# An antibody Fv against a PriB/PriC domain protein

The covered surface is mostly helical, with an edge of strand and loop, and mixes aromatic and aliphatic side chains with many charged ones. It belongs to a primosomal replication protein PriB/PriC domain protein from Gammaproteobacteria.

Target: MRLDQIQQMIDKYVEAELAVLEGKSITFNGRNVTRENLAEIRKGREYWEERLSKVQRQQAHQNASGRFKLVRF

Starting Fv: VH: EVQLQQSGTVLARPGTSVKMSCKASGYTSTNHFIHWVKQRPGQGLEWIGSILPFLGEINYKQKFKGKAKLTAVTSASTAYMEVNSLTNEDSAVYYCTREDSDTFKLYWGQGTLVTVSA VL: DIQMTQTTSSLSASLGDRVTIGCRASQDVSNYLNWYQQKPDGAVRLLIYYASNLASGVPSRFSGSGSGTHFSLTISNLEQEDIGTYFCHQYYTTPLTFGSGTKLEIK

Predicted starting complex, target first:
């Protein structure tokens, strides 16, 4: 999964988190998400943020062990 | 370690539907994509689609839109795939996989054999 | 769609040999490529991830190389347990696609 695709997932969780903190609900693909789901929303955001960090570290490691290229994010 | 347990072998008639399951155990979360992959006998692997259970995000390869239906029951850590209007071309082993957060690894289920015959 | 091509469909080798299996992507997939082994019973095991990283629990006689459109898997000091089918997998973009596989047999 590319960095831009991971960022899109983070953005969806941020959108959900902000909506439910404002007392609203939000629908993703027919699934309604509300304030009672806040803990799972935050867990999902943190998972995808950690996934982003892991990919960024992996790219830095690959660049350090081979020919260097500027990595676009 | 995440383990994926798939439902058993299905013998089906042409024109019917089959629904198969993929239950995750170990460290599990509804925020991971589950992928489904088809393998016909003696052939390679073909991606069918994916589901992210918590957000209900579903992606299909174009040829499987309307042919396969992905669902999930988050409280049971179980994903499902239904394949409709079965023909001989649907005879295959179907794998479920789950993405690992760490390294883009896929954890693979053991496969479900579907045999379609008159 | 990104087509993954493995030109060698089967390979026969002796114990102790060094074999190399190639994979070509029809478009640039950067390093978003994994190698999997499928045993004769159908079980699938990750070998290499992100083009060149050895997966946990996989013997160091397996290695991966390449980037972009040309990739290879190398198995040094071939052992009996290495029988199976090896395939590459790109996860750069959907639809996710796999190579057709290279069946490895031991003489």
């Amino acid at each position: 999964m590319r960095l831009d695709q991971i960022q899109q997932m983070i953005d969806k969780y941020v959108e959900a988190e902000l909506a439910v903190l404002e007392g609203k609900s939000i629908t993703f693909n027919g699934r309604n998400v509300t304030r009672e789901n806040l803990a799972e929303i935050r867990k999902g955001r943190e998972y995808w943020e950690e996934r982003l960090s892991k990919v960024q570290r992996q790219q830095a490691h690959q660049n350090a062990s081979g020919r260097f290229k500027l990595v676009r994010f | 370690e995440v383990q994926l347990q798939q439902s058993g072998t299905v013998l089906a008639r042409p024109g019917t539907s089959v629904k198969m399951s993929c239950k995750a155990s170990g460290y599990t979360s509804t925020n991971h994509f589950i992928h489904w992959v088809k393998q016909r006998p003696g052939q390679g692997l073909e991606w069918i689609g994916s589901i992210l259970p918590f957000l209900g995000e579903i992606n299909y390869k174009q040829k499987f839109k309307g042919k396969a239906k992905l669902t999930a029951v988050t409280s049971a850590s179980t994903a499902y795939m239904e394949v409709n209007s079965l023909t001989n071309e649907d005879s295959a082993v179907y794998y479920c996989t789950r993405e690992d957060s760490d390294t883009f690894k896929l954890y693979w289920g053991q496969g479900t054999l579907v045999t379609v015959s008159a | 769609d990104i087509q993954m091509t493995q030109t060698t469909s089967s390979l026969s080798a002796s114990l102790g040999d060094r074999v190399t299996i190639g994979c070509r992507a029809s478009q640039d997939v950067s390093n978003y490529l994994n190698w999997y082994q499928q045993k004769p019973d159908g079980a699938v095991r990750l070998l290499i991830y992100y083009a060149s990283n050895l997966a946990s629990g996989v013997p160091s006689r397996f290695s991966g190389s390449g980037s972009g459109t040309h990739f290879s898997l190398t198995i040094s000091n071939l052992e009996q347990e290495d029988i199976g089918t090896y395939f590459c997998h790109q996860y750069y973009t959907t639809p996710l696609t796999f190579g057709s596989g290279t069946k490895l047999e031991i003489k």

All structures and outcomes here are computed predictions, not measurements. Binder residues carry H: (heavy chain) or L: (light chain), numbered sequentially along each chain; target residues have no prefix. Each trial alters the template, the best design so far.

## Trial 1: H:G56→R and H:E99→R

H:G56 in CDR-H2 hydrogen-bonds to N29 through its backbone, and H:E99 in CDR-H3 forms a salt bridge with R51. After both substitutions, the binder is predicted to bind far more loosely. No reliable pose emerges. Arginine facing R51 could be repelled, but the two effects cannot be separated.

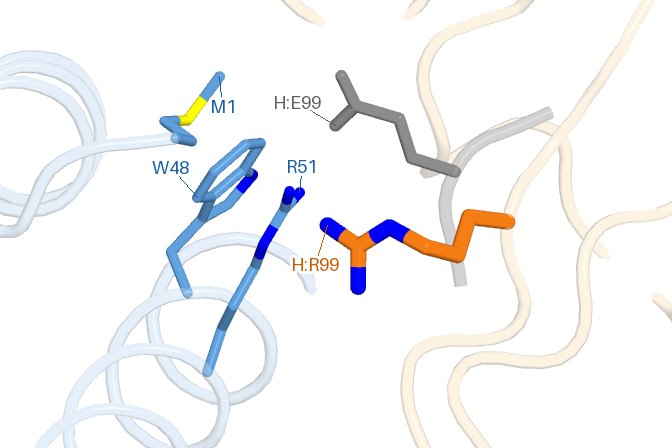
H:E99→R overlaid on the template's pose near M1, W48 and R51, with the old side chain gray, the new orange and the target blue. Dashes in these pictures mark polar contacts in a single prediction; the text follows the consensus of the predictions, so the two can differ.

## Trial 2: H:F54→L and L:Y50→D

H:F54 lies against Y13, N37, E40 and I41, while L:Y50 in CDR-L2 meets Q58, Q59 and Q62. With these substitutions, the modelled binder holds the target more tightly and becomes the template. Leucine gives up Y13 but keeps the other packing and a backbone hydrogen bond to R31. Aspartate trades the glutamines for a salt bridge with K54, plausibly suiting this basic helix, although either change could be responsible.

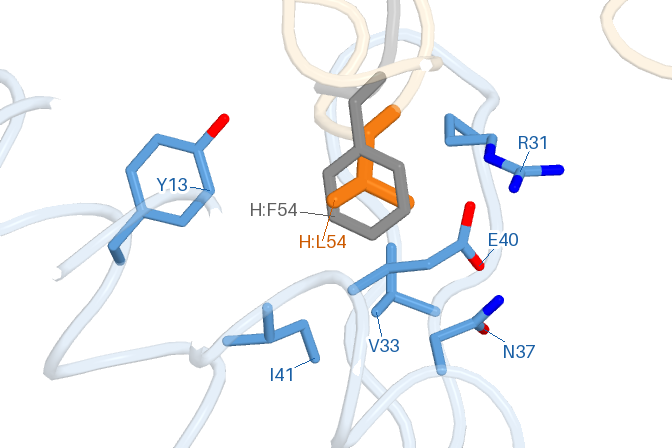
H:F54→L among Y13, R31, N37, E40 and I41.

## Trial 3: L:Y91→S

L:Y91 in CDR-L3 shares a backbone-to-backbone hydrogen bond with M1. Serine here likely makes a looser binder than the template. It only grazes M1, and the lost bond may explain the decline.

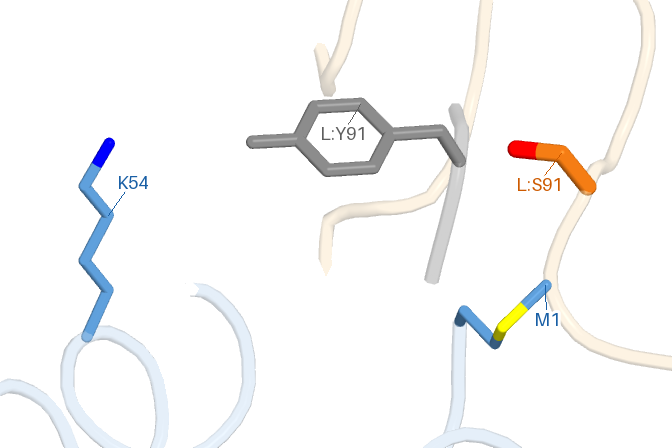
L:Y91→S with M1 and K54.

## Trial 4: H:I58→T, H:D102→Q and L:Y91→G

H:I58 brushes N29, H:D102 brushes Y47 and R51, and L:Y91 bonds to M1. The variant's computed affinity is far lower than the template's. Its placement is uncertain, and the old contacts single out no cause.

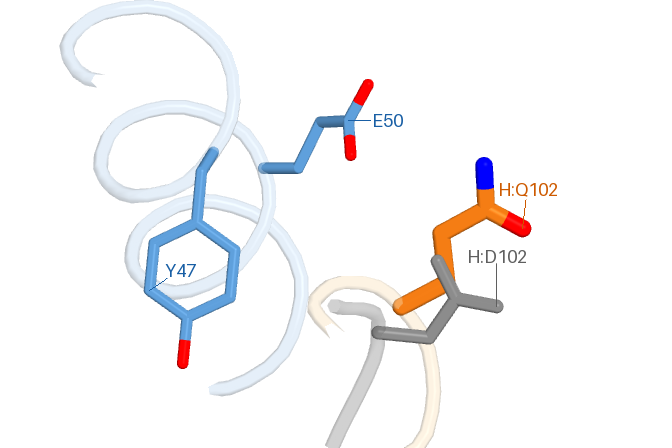
H:D102→Q near Y47 and E50.

## Trial 5: H:S101→I and H:D102→Q

In CDR-H3, H:S101 rests on Y47, which H:D102 scarcely reaches. This variant probably binds much worse, by prediction, and has no dependable pose. Branched isoleucine may crowd the loop, though glutamine could contribute.

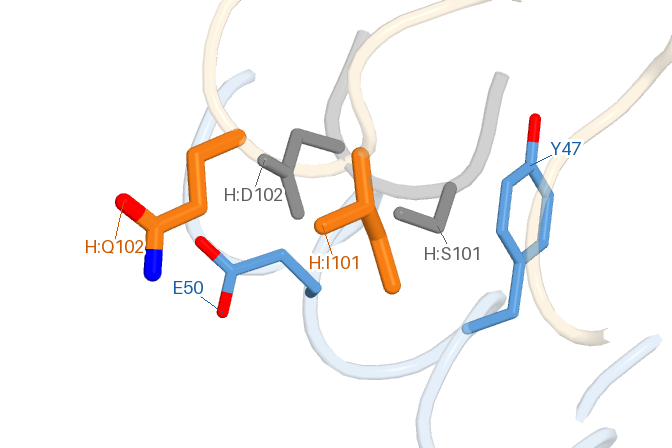
H:S101→I and H:D102→Q near Y47 and E50.

## Trial 6: H:L55→I

H:L55 nestles among K12, Y13 and F28. After the substitution, binding is expected to be far weaker. The model finds no convincing arrangement. Isoleucine matches leucine in size but branches nearer the backbone, suggesting that this site demands shape as well as hydrophobicity.

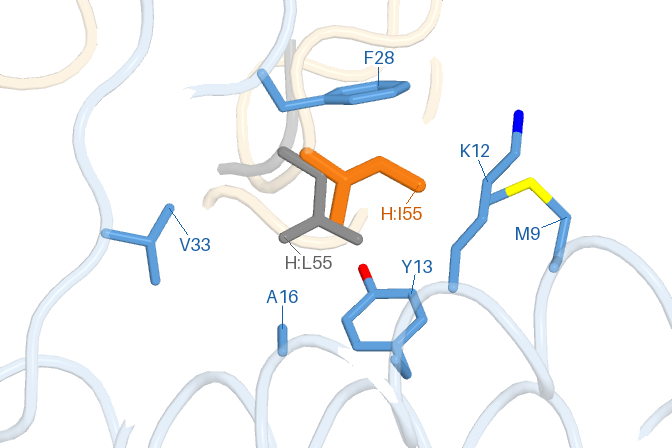
H:L55→I overlaid on the template's pose beside K12, Y13 and F28.

## Trial 7: H:E57→L, H:D102→Q and L:D50→Y

H:E57 and L:D50 form salt bridges with K12 and K54 respectively; H:D102 makes only glancing contact. With all three replaced, the binder appears less tightly bound in the model. H:L57 packs against M9, H:Q102 against Y47, and L:Y50 hydrogen-bonds to Q58. These gains perhaps fail to repay the combined loss of charge pairing.

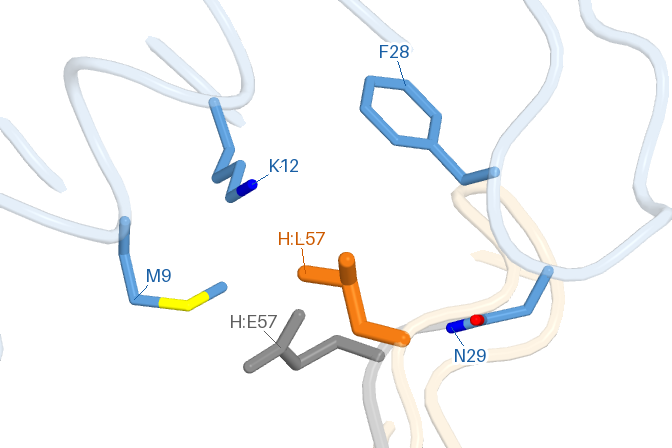
H:E57→L near M9, K12 and F28.

## Trial 8: H:D102→Q and L:Y91→G

H:D102 skims Y47 and R51, and L:Y91 bonds to the M1 backbone. The pair leaves predicted binding about level with the template, which stays. Glutamine hydrogen-bonds to E50, and glycine preserves the M1 bond, which evidently needs no side chain. Trial 4 differs only by H:I58→T, implicating threonine in that collapse.

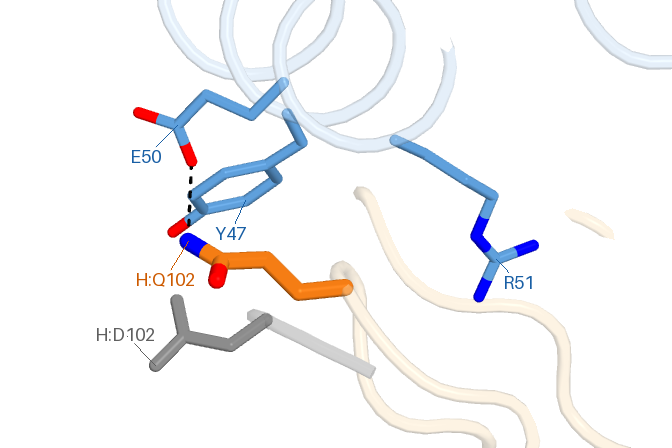
H:D102→Q with Y47, E50 and R51.

## Trial 9: H:G56→A and H:S101→I

H:G56 bonds to N29, and H:S101 leans on Y47. The variant's modelled affinity is much lower, and its pose is unsettled. Isoleucine, shared with trial 5, is the likelier suspect.

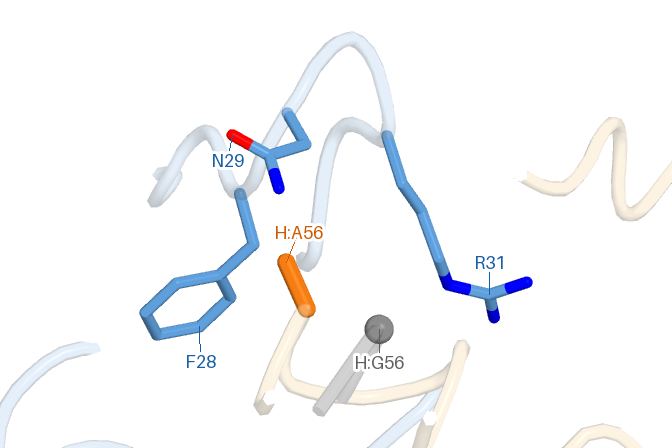
H:G56→A near F28, N29 and R31.

## Trial 10: H:E99→Y

H:E99 pairs with R51. The tyrosine variant is predicted to bind far worse. It cannot be placed with confidence. Like arginine in trial 1, tyrosine adds bulk and removes the negative charge, so this basic neighbourhood probably favors an acid.

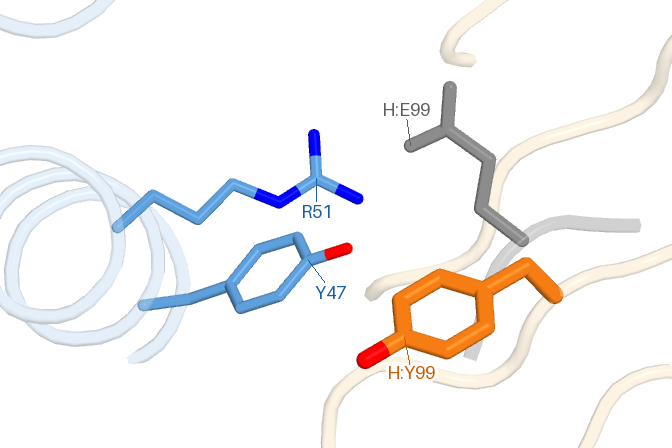
H:E99→Y overlaid on the template's pose near Y47 and R51.

## Trial 11: H:S101→V

H:S101 sits against the ring of Y47. After this substitution alone, the binder is expected to bind much more loosely, with no trustworthy pose. Valine and isoleucine both branch at the β-carbon, suggesting that this loop position cannot accommodate such bulk.

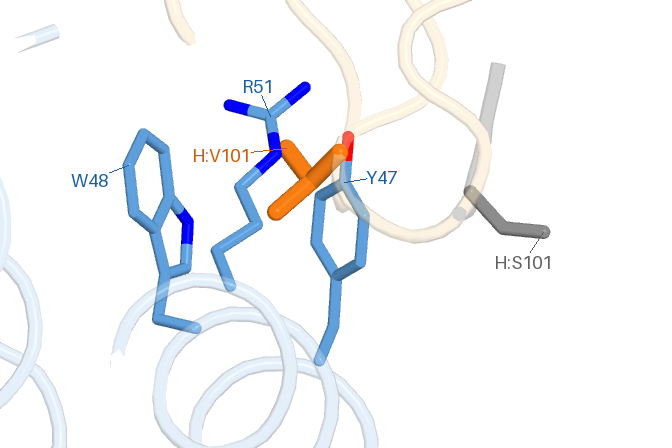
H:S101→V overlaid on the template's pose near Y47, W48 and R51.

## Trial 12: H:F33→L, H:G56→A and H:E57→L

H:F33 in CDR-H1 contacts M9 and W48, H:G56 bonds to N29, and H:E57 pairs with K12. With these substitutions, the computed binding is tighter, and the variant becomes the template. H:L33 keeps W48, while H:L52 picks up M9. H:A56 retains the N29 bond and adds packing on R31, and H:L57 covers M9, K12 and F28. Broader nonpolar contact plausibly outweighs the lost salt bridge, but the credit is collective.

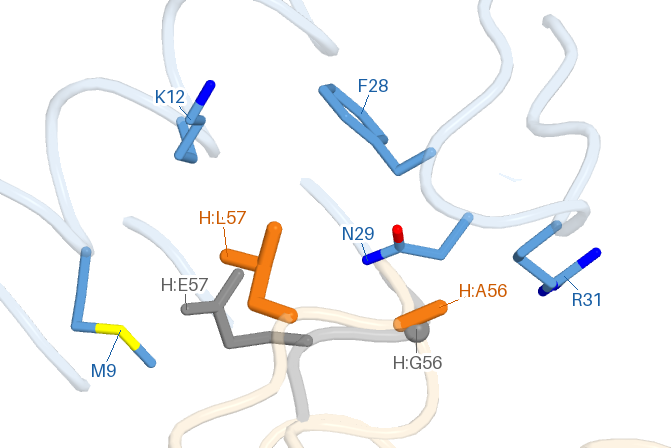
H:E57→L and H:G56→A with M9, K12, F28, N29 and R31.

## Trial 13: H:N31→E and H:H32→Y

In CDR-H1, H:N31 hydrogen-bonds to Y13 and the E40 backbone, and through its own backbone to W48; H:H32 lies on Y47. The pair makes a far looser binder in the prediction. Glutamate keeps Y13 but loses the E40 and W48 bonds, and tyrosine finds no lasting partner. Unlike asparagine, a carboxylate cannot donate a hydrogen bond, which may account for part of the loss.

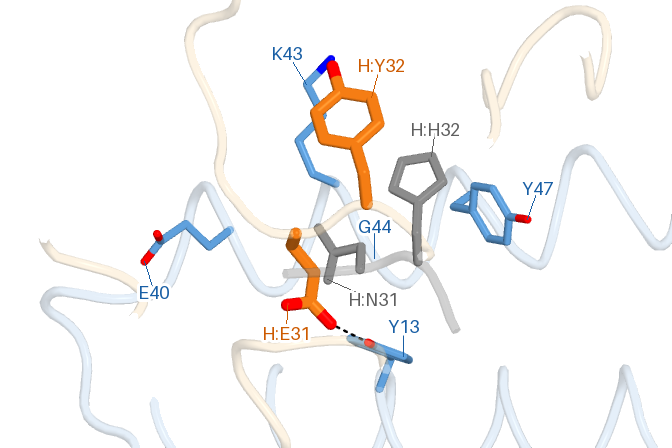
H:N31→E and H:H32→Y near Y13, E40, G44 and Y47.

## Trial 14: L:Y91→G

L:Y91 still bonds to the M1 backbone. The glycine variant's predicted affinity is higher, making it the template. Its backbone now bonds to R2, which also pairs with H:E99, while H:F104 gains packing on R2 and I6. Removing the side chain may let the target's N-terminus settle closer. Serine did not help earlier, and glycine was neutral alongside H:D102→Q, so the benefit may depend on both glycine's flexibility and its surroundings.

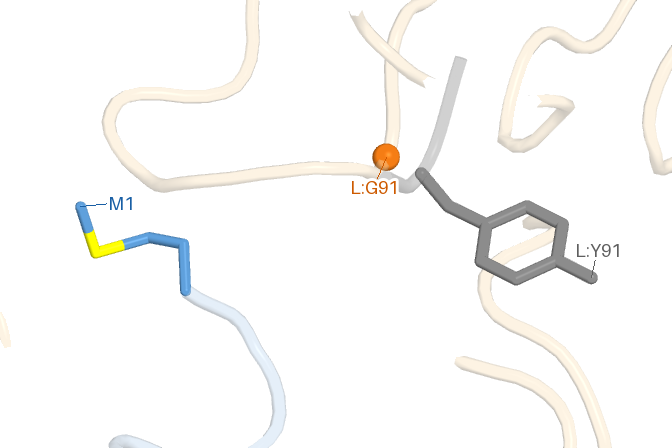
L:Y91→G beside M1.

## Trial 15: H:T103→S and L:T93→A

H:T103 makes a backbone hydrogen bond to R51, and L:T93 rests against M1. This variant is modelled to bind better and is carried forward. Yet serine only brushes R51, alanine only brushes M1 and R2, and H:S101 loses a backbone bond to Y47. The contacts do not explain the gain.

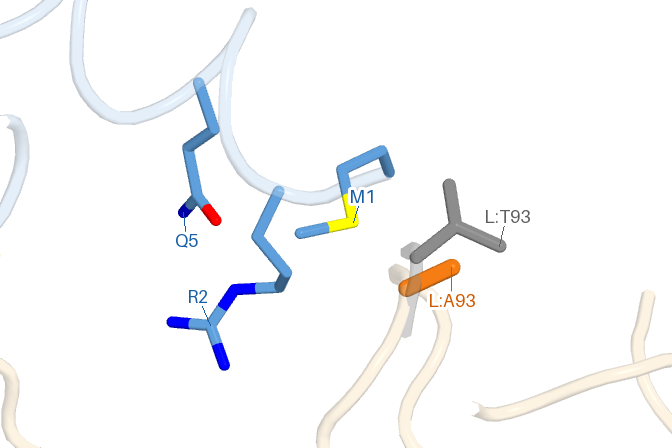
L:T93→A near M1, R2 and Q5.

## Trial 16: H:N31→D, H:F104→I and L:Y92→Q

H:N31 links Y13, E40 and W48; H:F104 spans R2, I6, R51 and V55; L:Y92 holds M1 and R2. After these substitutions, predicted binding is far looser. Aspartate keeps only Y13, isoleucine keeps only R2, and glutamine has no stable contact. An acid at position 31 again loses the E40 bond, though the missing aromatic packing could matter as much.

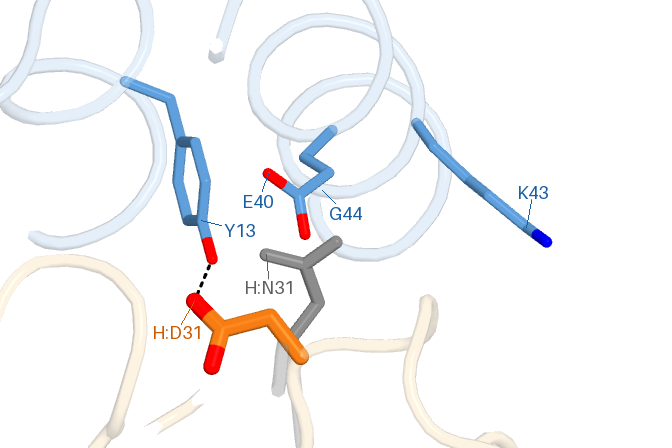
H:N31→D near Y13, E40 and G44.

## Trial 17: H:D100→P, H:F104→H and L:Y32→P

The H:D100 backbone bonds to Y47, H:F104 reaches from R2 to V55, and L:Y32 in CDR-L1 hydrogen-bonds to Q58. With all three changed, the binder is expected to bind less tightly. Both prolines make only faint contact, histidine has no consistent partner, and the salt bridges from H:E99 to R2 and H:D102 to K54 disappear. Proline's constrained backbone and histidine's more polar ring may together unseat CDR-H3.

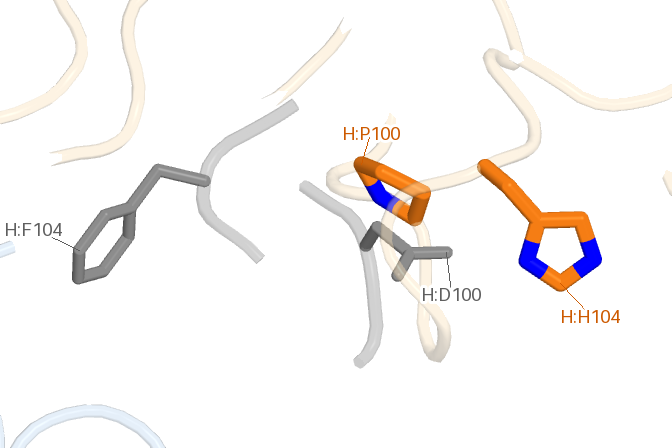
H:F104→H and H:D100→P, with the earlier binder overlaid on the new pose and no target residue near enough to draw.

## Trial 18: H:L57→F

H:L57 lies across M9, K12 and F28. Phenylalanine makes a looser binder than the template in the model. Its ring reaches Q8 but leaves F28, and neighbouring H:L55 loses V33. The larger side chain seemingly fits this patch less well.

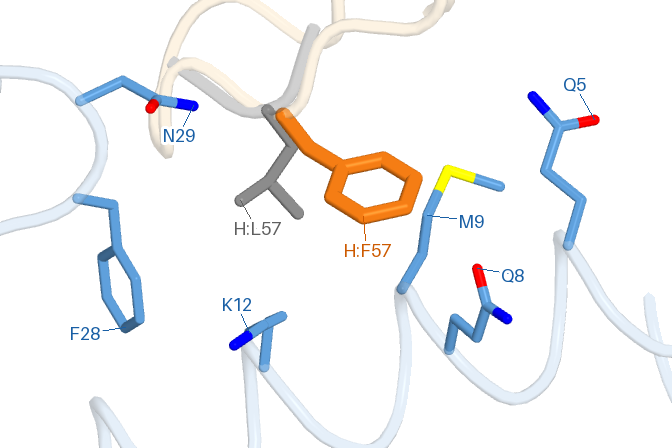
H:L57→F among Q8, M9, K12 and F28.

## The resulting design

The best design is that of trial 15, with a confidently modelled interface and much tighter predicted binding than the start. It carries H:F33→L, H:F54→L, H:G56→A, H:E57→L, H:T103→S, L:Y50→D, L:Y91→G and L:T93→A.

Final Fv: VH: EVQLQQSGTVLARPGTSVKMSCKASGYTSTNHLIHWVKQRPGQGLEWIGSILPLLALINYKQKFKGKAKLTAVTSASTAYMEVNSLTNEDSAVYYCTREDSDSFKLYWGQGTLVTVSA VL: DIQMTQTTSSLSASLGDRVTIGCRASQDVSNYLNWYQQKPDGAVRLLIYDASNLASGVPSRFSGSGSGTHFSLTISNLEQEDIGTYFCHQGYATPLTFGSGTKLEIK

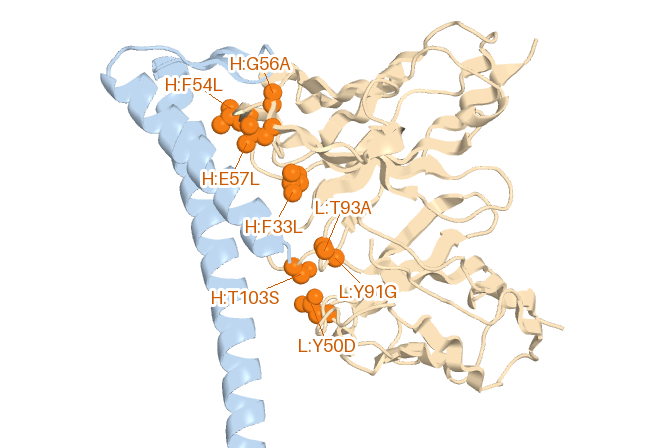
The whole final complex, with the target pale blue, the binder pale orange and the side chains that differ from the start as orange spheres.

## What this target wants

The predictions favor leucines over the patch formed by M9, K12, Y13, F28 and W48, supplied by H:L33, H:L52, H:L55 and H:L57. Beside them, H:L54 and H:A56 offer backbone hydrogen bonds to R31 and N29. They also favor a neutral amide at H:N31, acids at H:E99 and H:D102 facing R2 and K54, and a small residue at H:S101. Around the target's N-terminus, L:G91 works well with the aromatic rings of H:F104 and L:Y92.

Single substitutions argue against isoleucine at H:55, phenylalanine at H:57, tyrosine at H:99, valine at H:101 and serine at L:91. Combined substitutions warn, less certainly, against acids at H:31, threonine at H:58 and replacing H:F104.